Changes to a nanobody against a DUF1579 domain-containing protein

The target is a DUF1579 domain-containing protein from Agarivorans, possibly a single domain of it: MKLSILLLPFLLTSGLLHAQDAINLDSLIGLWGSSEDQGQSIWGYDQYNADGTINSWGTFPDSIADFRIDGRYEISGELGTTICLTISRTSHPEILPVGTQWCDQIISISEDEFVYQDPDGEQHVLYRQKVGEAYY

The starting nanobody, numbered sequentially along its chain, is: QVQLQESGGGLVQAGGSLRLSCAASGTISSQYVMGWYRQAPGKQREWVAGINYRGNSGYADFVKGRFTISRDNAKNTVFLQMNSLKPEDTAVYYCNRIFGGGFSGESPWGKGTQVTVSS

Here is the predicted structure of the unmutated complex.
């Protein structure tokens, strides 16, 4: 069975597929939590804002200082699946200075989970939290 | 997937030194800060030190001046040189990515390496 040959005609309609595979960016907006137990306890938070900003915070296991990062995110790529973040403010400027940028691939966004893949090919899962449940 | 393995722990007298190693199975993306954490029995895991892809480093207050993080990119290895060790430094030490893949994200922890400092 040569299913790969059947997919070649769709390359001529890539412009029509643009909206078909686009990530629903409205679903990205909100509060997401990092967890080692599938969302039962949250050690870090990411708040994606509609104005293109992101606020990230968590607890280092340092009893004196919390970890806080602010930035901007942009969605790009042919399918709208590349998300790039640029730091605008950081609690740890020596190791993560302002202007640091990285990009990941969005795999899926649902009511409960945000899955992305880093450049090393590792997938990460964030768990949706109620907006305002944790404070920056 | 890149896997991380800690080694170099052991038993040492107070005032002594140890060098921990964190060996990666392959290249770690330059977007990650690599870090050391530790966990004593009955306590929460805590950040100790971090090093970015350019070699700049940062430290928790309780280890400043005593610990040095470094990296050897050719060997895909991160090190923690621990000097002037105190009994309070007794813990299992872990390495992991920090500040990667988003501002926060889930990364699996290894088994760690035990450091025991006797008085």
């Amino acid at each position: 069975m040569k299913l790969s040959i059947l997919l070649l005609p769709f390359l001529l309609t890539s412009g029509l597929l643009h909206a078909q595979d686009a990530i629903n960016l409205d679903s990205l907006i909100g509060l997401w939590g990092s967890s080692e137990d599938q969302g039962q306890s949250i050690w870090g938070y990411d708040q994606y804002n509609a104005d293109g900003t992101i606020n990230s915070w968590g607890t280092f296991p340092d009893s004196i200082a919390d970890f806080r990062i602010d930035g901007r995110y942009e969605i790009s790529g042919e399918l709208g699946t590349t998300i790039c973040l640029t730091i605008s403010r950081t609690s740890h400027p020596e190791i993560l200075p302002v202007g640091t940028q990285w990009c990941d691939q969005i795999i899926s966004i649902s009511e409960d989970e945000f899955v992305y893949q880093d450049p090393d090919g590792e997938q990460h899962v964030l768990y949706r939290q109620k907006v305002g449940e944790a404070y920056y | 997937q890149v896997q991380l393995q800690e080694s170099g722990g052991g038993l040492v007298q107070a005032g002594g030194s140890l060098r921990l190693s964190c060996a990666a199975s392959g290249t770690i993306s330059s977007q990650y800060v690599m870090g050391w954490y530790r966990q004593a029995p009955g306590k929460q895991r805590e950040w100790v030190a971090g090093i970015n892809y350019r070699g700049n480093s940062g430290y928790a207050d309780f280890v400043k001046g005593r610990f040095t993080i470094s990296r050897d990119n050719a060997k895909n290895t991160v090190f923690l040189q621990m000097n002037s060790l105190k009994p309070e430094d007794t813990a299992v030490y872990y390495c992991n990515r920090i500040f990667g893949g988003g501002f926060s994200g889930e990364s699996p922890w290894g088994k760690g390496t035990q450091v025991t400092v006797s008085s």

All structures and shifts in binding here come from computation, not from measurement.

The first mutant changes glycine 50 to serine in the binder's CDR2, where the glycine grazes target Ile95. The calculation disfavors it. No reliable pose emerges, so a lack of room for the side chain is only a guess.

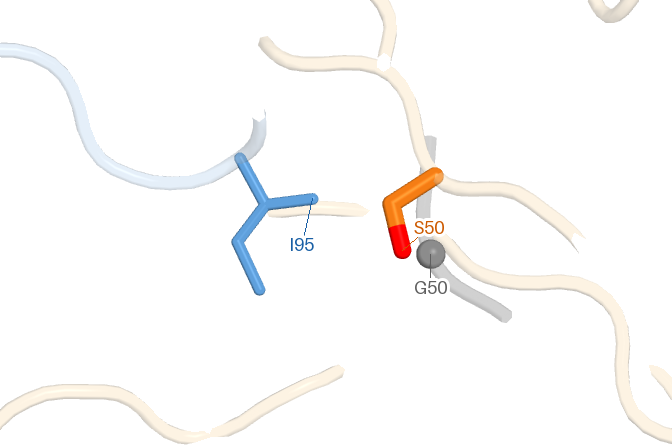
Glycine 50 to serine near Ile95, with the old side chain gray, the new one orange and target residues blue. Only one of the repeated predictions is pictured each time, with dashes for its possible hydrogen bonds; some don't hold up in repeat predictions, and the text doesn't count them.

Serine 107 to tyrosine alters a CDR3 residue in faint contact with target His124. The mutant ranks level with the baseline. The ring only brushes target Glu36 and Glu122, apparently finding little surface to cover.

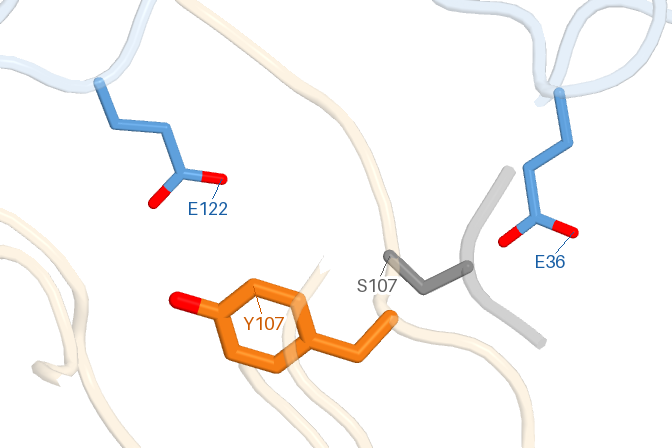
Serine 107 to tyrosine near Glu36 and Glu122, with the old binder laid onto the new pose.

Next door, glutamate 106 to threonine replaces a residue lightly touching target Trp43 and His124. This mutant ranks higher and becomes the baseline. Thr106 rests against Trp43, while binder Tyr32 gains a hydrogen bond to target His124, and binder Tyr37 and Gln44 meet target Phe60 and Ile64. A compact, neutral side chain probably suits this aromatic spot on an acidic target better than a carboxylate.

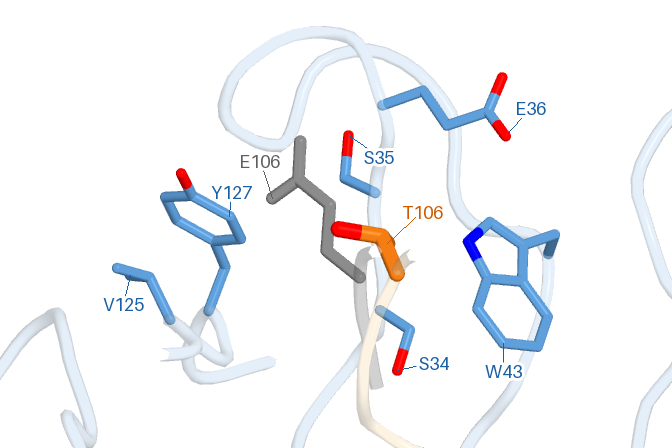
Glutamate 106 to threonine, with Glu36 and Trp43 among the target residues drawn.

One mutant combines tyrosine 32 to glutamine in CDR1 with serine 57 to glycine in CDR2. The tyrosine hydrogen-bonds to target Asp118 and His124, and the serine skims target Glu94 and Ile95. The ranking hardly moves. Gln32 only grazes target Asp118 and Asp120, Gly57 stays marginal, and binder Gln31 and Gly101 lose hydrogen bonds. The contacts do not explain why these losses cost so little.

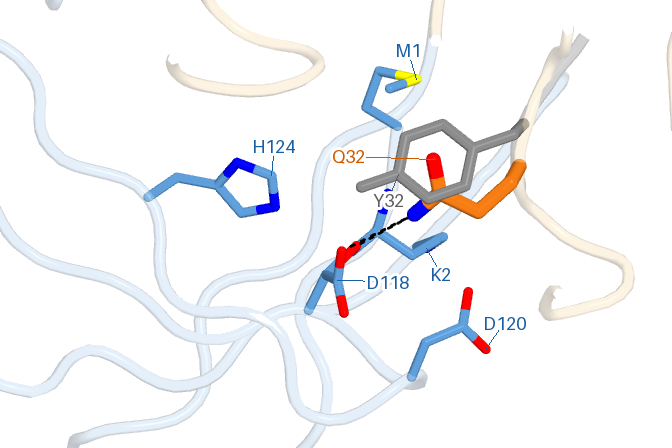
Tyrosine 32 to glutamine, with target residues including Asp118, Asp120 and His124.

Isoleucine 98 to tyrosine changes a CDR3 residue lying against target Phe60. It ranks lower, and its pose is uncertain. The hydroxyl may be hard to accommodate in this nonpolar patch.

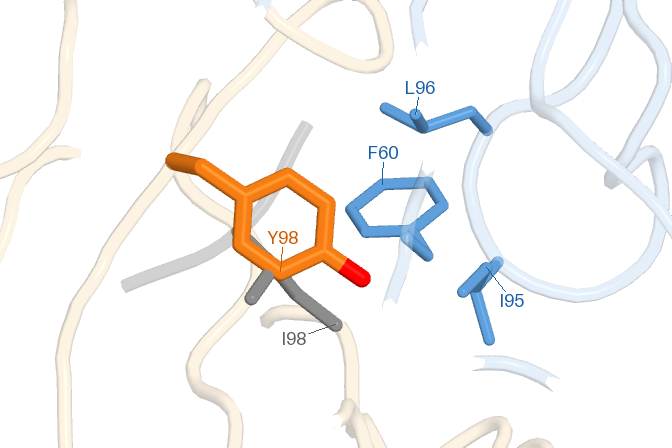
Isoleucine 98 to tyrosine beside Phe60, Ile95 and Leu96.

Valine 33 to tyrosine in CDR1 comes with phenylalanine 103 to tryptophan in CDR3. The valine contacts target Ile95 and Leu96; the phenylalanine lies against target Ser56 and Ile69, its backbone bonded to target Ser34. The pair is disfavored and yields no dependable pose. Either larger ring could crowd the interface.

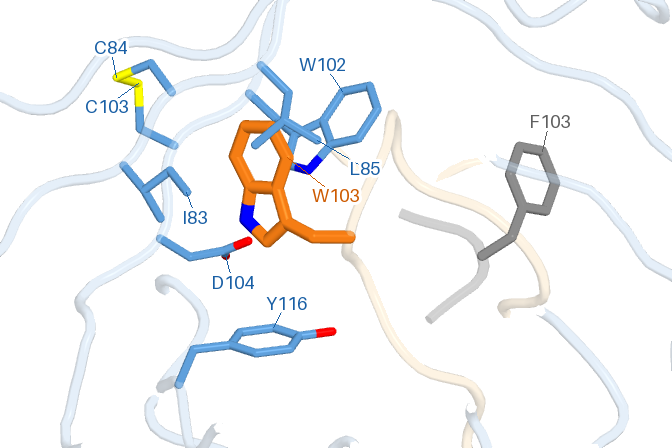
Phenylalanine 103 to tryptophan near Leu85 and Trp102, with the mutant laid onto the earlier pose.

Glutamine 31 to histidine and valine 33 to leucine both fall in CDR1. The glutamine touches target Trp102 and Pro119 and hydrogen-bonds to target Asp104, while the valine sits on target Ile95 and Leu96. This mutant ranks below the baseline, with no trustworthy placement. The valine may fit snugly, but the two changes cannot be separated.

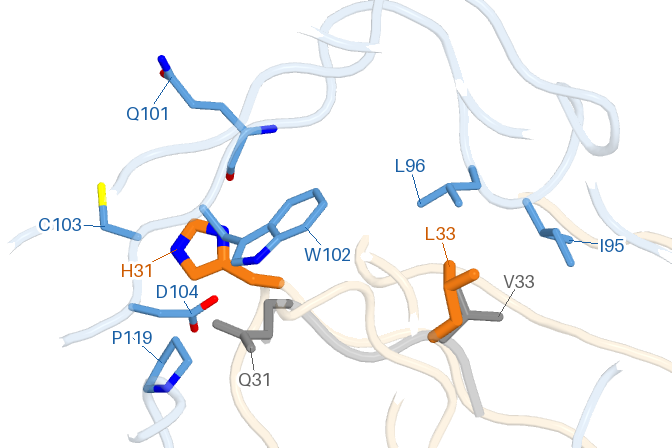
Glutamine 31 to histidine and valine 33 to leucine, near Ile95, Leu96, Trp102 and Asp104.

In CDR3, serine 104 to valine accompanies glycine 105 to aspartate. The serine hydrogen-bonds to target Tyr116 and contacts Leu126; the glycine skims target Ser34, Trp43, Tyr116 and His124. The calculation is indifferent. Val104 leans on Trp43 and Asp105 hydrogen-bonds to His124, plausibly an even trade.

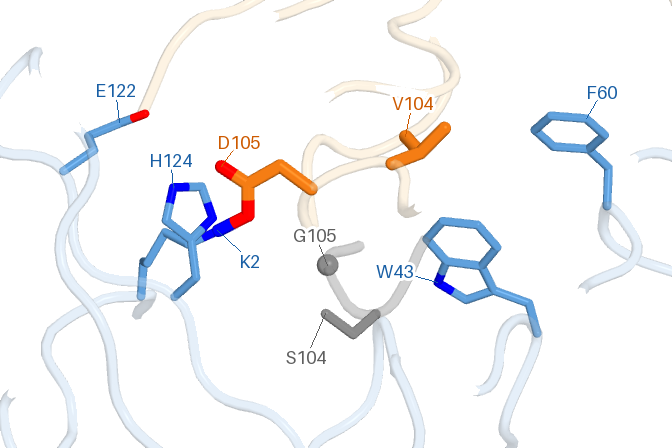
Serine 104 to valine and glycine 105 to aspartate near Trp43 and His124, with the old binder laid onto the new pose.

Serine 29 to leucine changes a CDR1 residue whose backbone hydrogen-bonds to target Asp120. The mutant is disfavored. Leu29 makes no lasting contact. Binder Thr27 and Tyr32 bond to Asp120 instead, but Gln31 loses target Trp102 and Asp104, and Tyr32 loses its bond to target Asp118. The leucine seems to unsettle the loop.

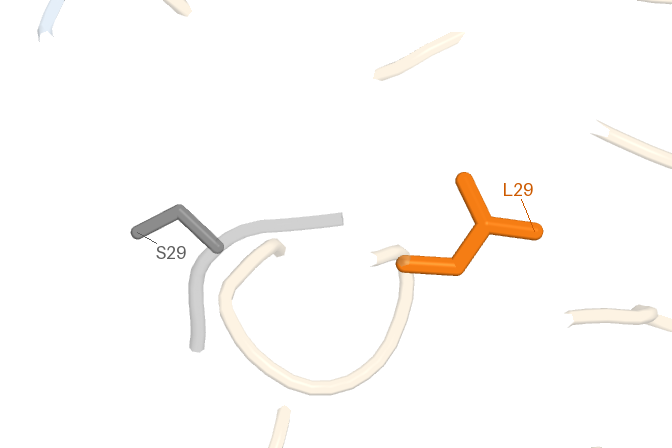
Serine 29 to leucine, with the old binder laid onto the new pose and no target residue close enough to draw.

Isoleucine 98 to phenylalanine returns to the residue against target Phe60. The ranking is essentially unchanged. The ring keeps that contact, while binder Ser104 loses its bond to target Tyr116. Since tyrosine ranked lower here, its hydroxyl looks more troublesome than its ring.

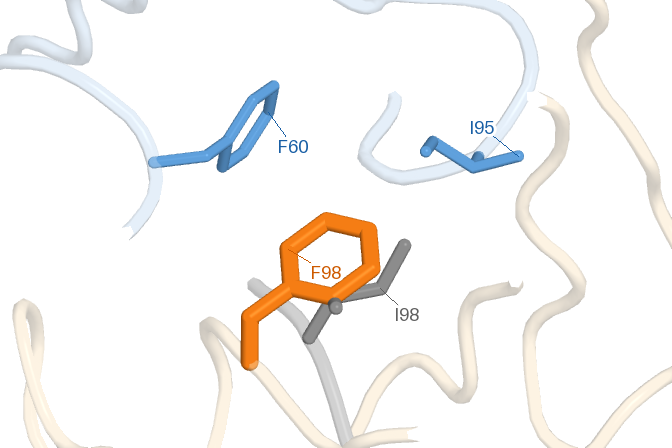
Isoleucine 98 to phenylalanine beside Phe60 and Ile95.

Phenylalanine 99 to arginine replaces a CDR3 ring nestled among target Phe60, Phe67, His92, Ile95 and Leu96. The calculation favors it, making it the baseline. The pose shifts, and Arg99 lies along target Trp102 and forms a salt bridge with target Asp104. Binder Arg97 gains a salt bridge to target Asp118, and Ile98 reaches Phe67. Charge pairing on this acidic surface likely outweighs the losses, which include hydrogen bonds from binder Gln31 and Tyr32.

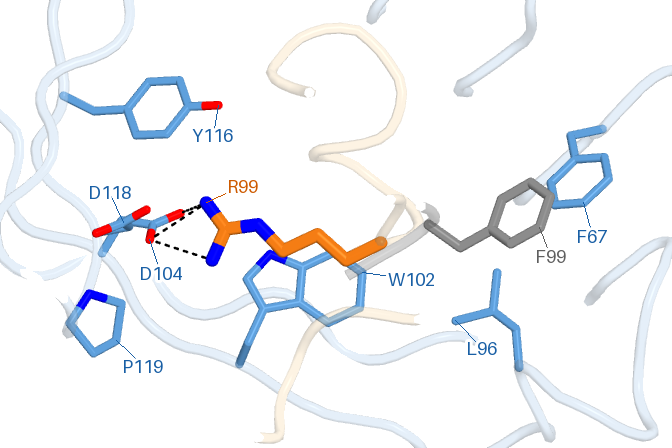
Phenylalanine 99 to arginine, with target residues including Trp102, Asp104 and Asp118.

Glycine 101 to alanine adds a methyl to CDR3 where it brushes target Ser56. The mutant ranks about even. Ala101 meets target Trp102, but binder Arg97 loses its bridge to target Asp118, perhaps canceling the gain.

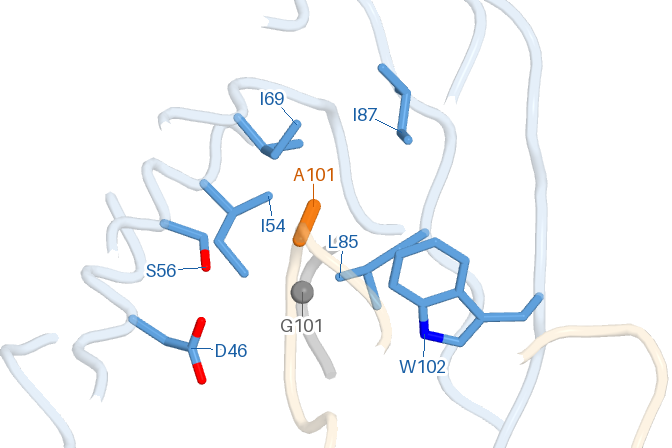
Glycine 101 to alanine, with Ser56, Ile69 and Trp102 among the target residues drawn.

Asparagine 56 to leucine changes a CDR2 residue at the fringe of target Glu94 and Ile95. It ranks lower. Leu56 stays just as peripheral, and binder Arg99 gains a hydrogen bond to target Tyr116. These contacts do not explain the drop, though an exposed nonpolar group near a glutamate may be unwelcome.

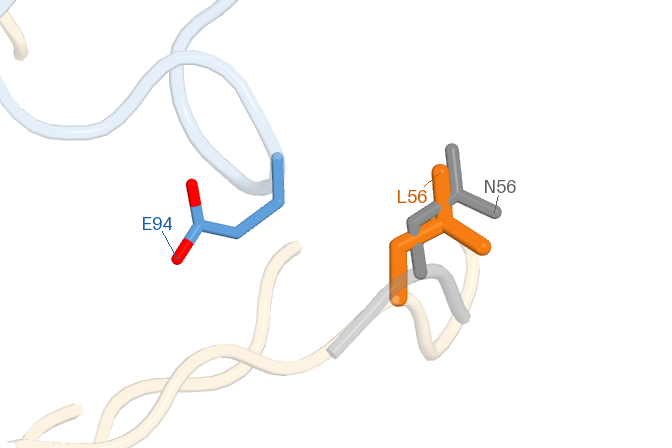
Asparagine 56 to leucine near Glu94.

Isoleucine 98 to phenylalanine now comes with glycine 102 to serine, both in CDR3. The isoleucine contacts target Phe67, and the glycine has no persistent partner. The pair ranks far higher and is carried forward as the baseline. Phe98 settles among target Trp43, Phe60, Pro61, Phe67 and Leu96, while Ser102 lies against target Asp46 and bonds through its backbone to Asp46 and Tyr116. The backbones of binder Val2 and Gly101 gain bonds to target Glu122 and Ser56, though Thr106 leaves Trp43. Nonpolar burial and polar anchoring may reinforce each other. Phe98 alone was neutral before Arg99 arrived, but neither change is isolated on the Arg99 background.

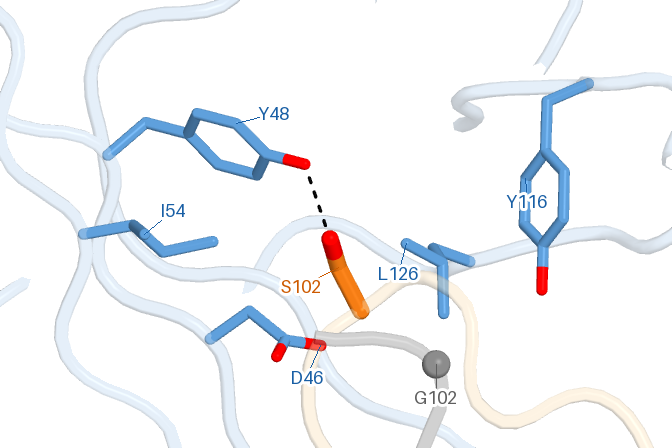
Glycine 102 to serine, with target residues including Asp46, Tyr48 and Tyr116.

Glutamine 31 to isoleucine alters the CDR1 residue resting on target Trp102. The calculation strongly disfavors it. Ile31 keeps Trp102 and adds target Pro119, so the contacts give no explanation. Its branched shape or lack of an amide may suit the loop poorly.

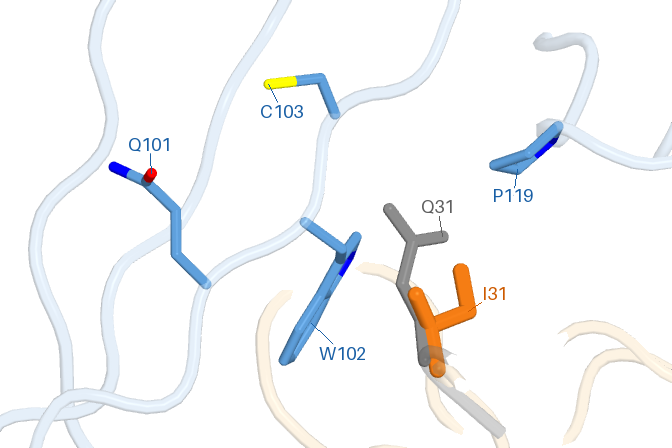
Glutamine 31 to isoleucine beside Trp102 and Pro119.

Glycine 105 to alanine changes a CDR3 residue whose backbone hydrogen-bonds to target Tyr116. The mutant ranks lower. That bond disappears, and Ala105 only skims target Trp43 and His124. The loop may now depend on glycine's flexibility, although aspartate was tolerated alongside Val104 on an earlier baseline.

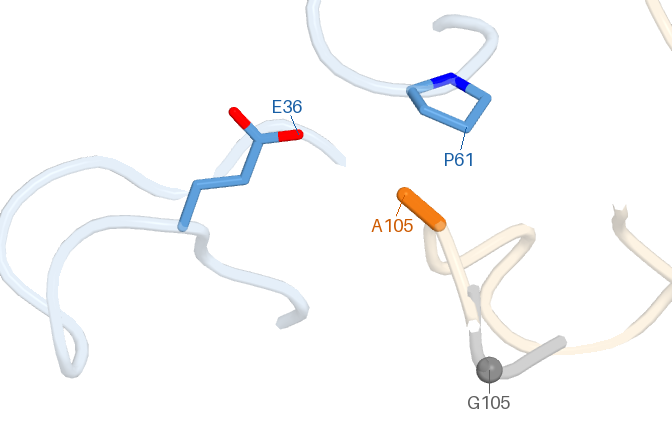
Glycine 105 to alanine near Glu36 and Pro61, with the old binder laid onto the new pose.

Glycine 101 to alanine recurs, with this CDR3 backbone now bonded to target Ser56. The calculation shows no clear preference. Ala101 keeps the bond, adds one to the backbone of target Gly58, and touches target Ser56, Trp57, Phe67, Arg68 and Ile69. A methyl seems to fit, but why the added contacts bring no gain is unclear.

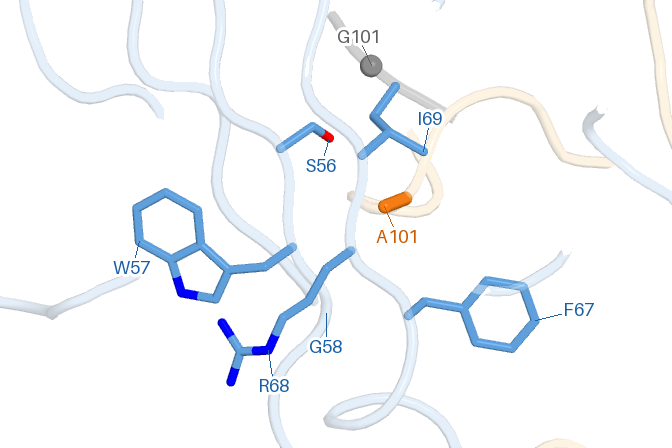
Glycine 101 to alanine near Ser56, Gly58 and Phe67, with the old binder laid onto the new pose.

Asparagine 56 to isoleucine revisits the CDR2 residue grazing target Glu94 and Ile95. It ranks far lower. Ile56 gains no firmer contact, and binder Trp47 loses target Ala65. As with leucine, this edge may prefer a polar residue, though the contacts hardly account for so large a fall.

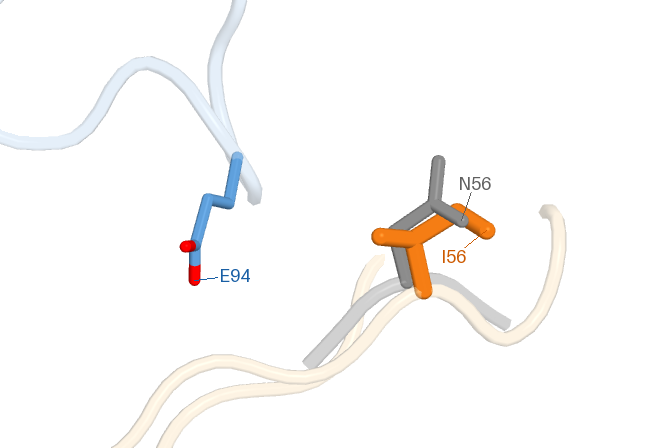
Asparagine 56 to isoleucine near Glu94.

The best design overall carries isoleucine 98 to phenylalanine, phenylalanine 99 to arginine, glycine 102 to serine and glutamate 106 to threonine. It ranks far above the start, and its interface is predicted with confidence: QVQLQESGGGLVQAGGSLRLSCAASGTISSQYVMGWYRQAPGKQREWVAGINYRGNSGYADFVKGRFTISRDNAKNTVFLQMNSLKPEDTAVYYCNRFRGGSFSGTSPWGKGTQVTVSS

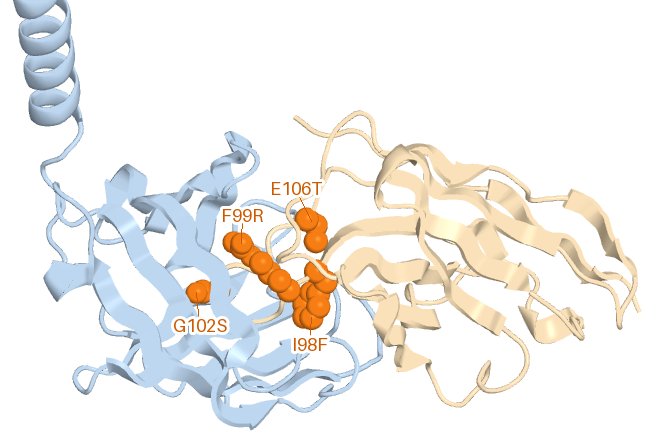
The final complex, with the target pale blue, the binder pale orange and side chains that differ from the start as orange spheres.

The predictions favor a CDR3 that matches both the acidic and the nonpolar parts of this target. Binder Arg97 pairs with target Asp118, Asp120 and Glu122, and binder Arg99 with target Asp104. Phe98 fills the patch around target Trp43, Phe60 and Phe67, and Phe103 meets target Tyr48, Leu85 and Trp102. Small residues at binder positions 101, 102 and 105 let the backbone bond to target Ser56, Asp46 and Tyr116, and threonine is preferred to glutamate at 106.

Outside CDR3, the calculation favors keeping binder Ser29 by target Asp120, Gln31 on target Trp102 and the compact Val33 on target Ile95 and Leu96. Binder framework residues, including Tyr37, Trp47 and Trp109, help cover the target loop from Phe60 to Ala65. It disfavors branched nonpolar side chains at binder positions 29, 31 and 56, serine at 50, tyrosine at 98 and, in the final loop, alanine at 105. Larger residues at 33 and 103 are also suspect, though they were tried only in paired changes.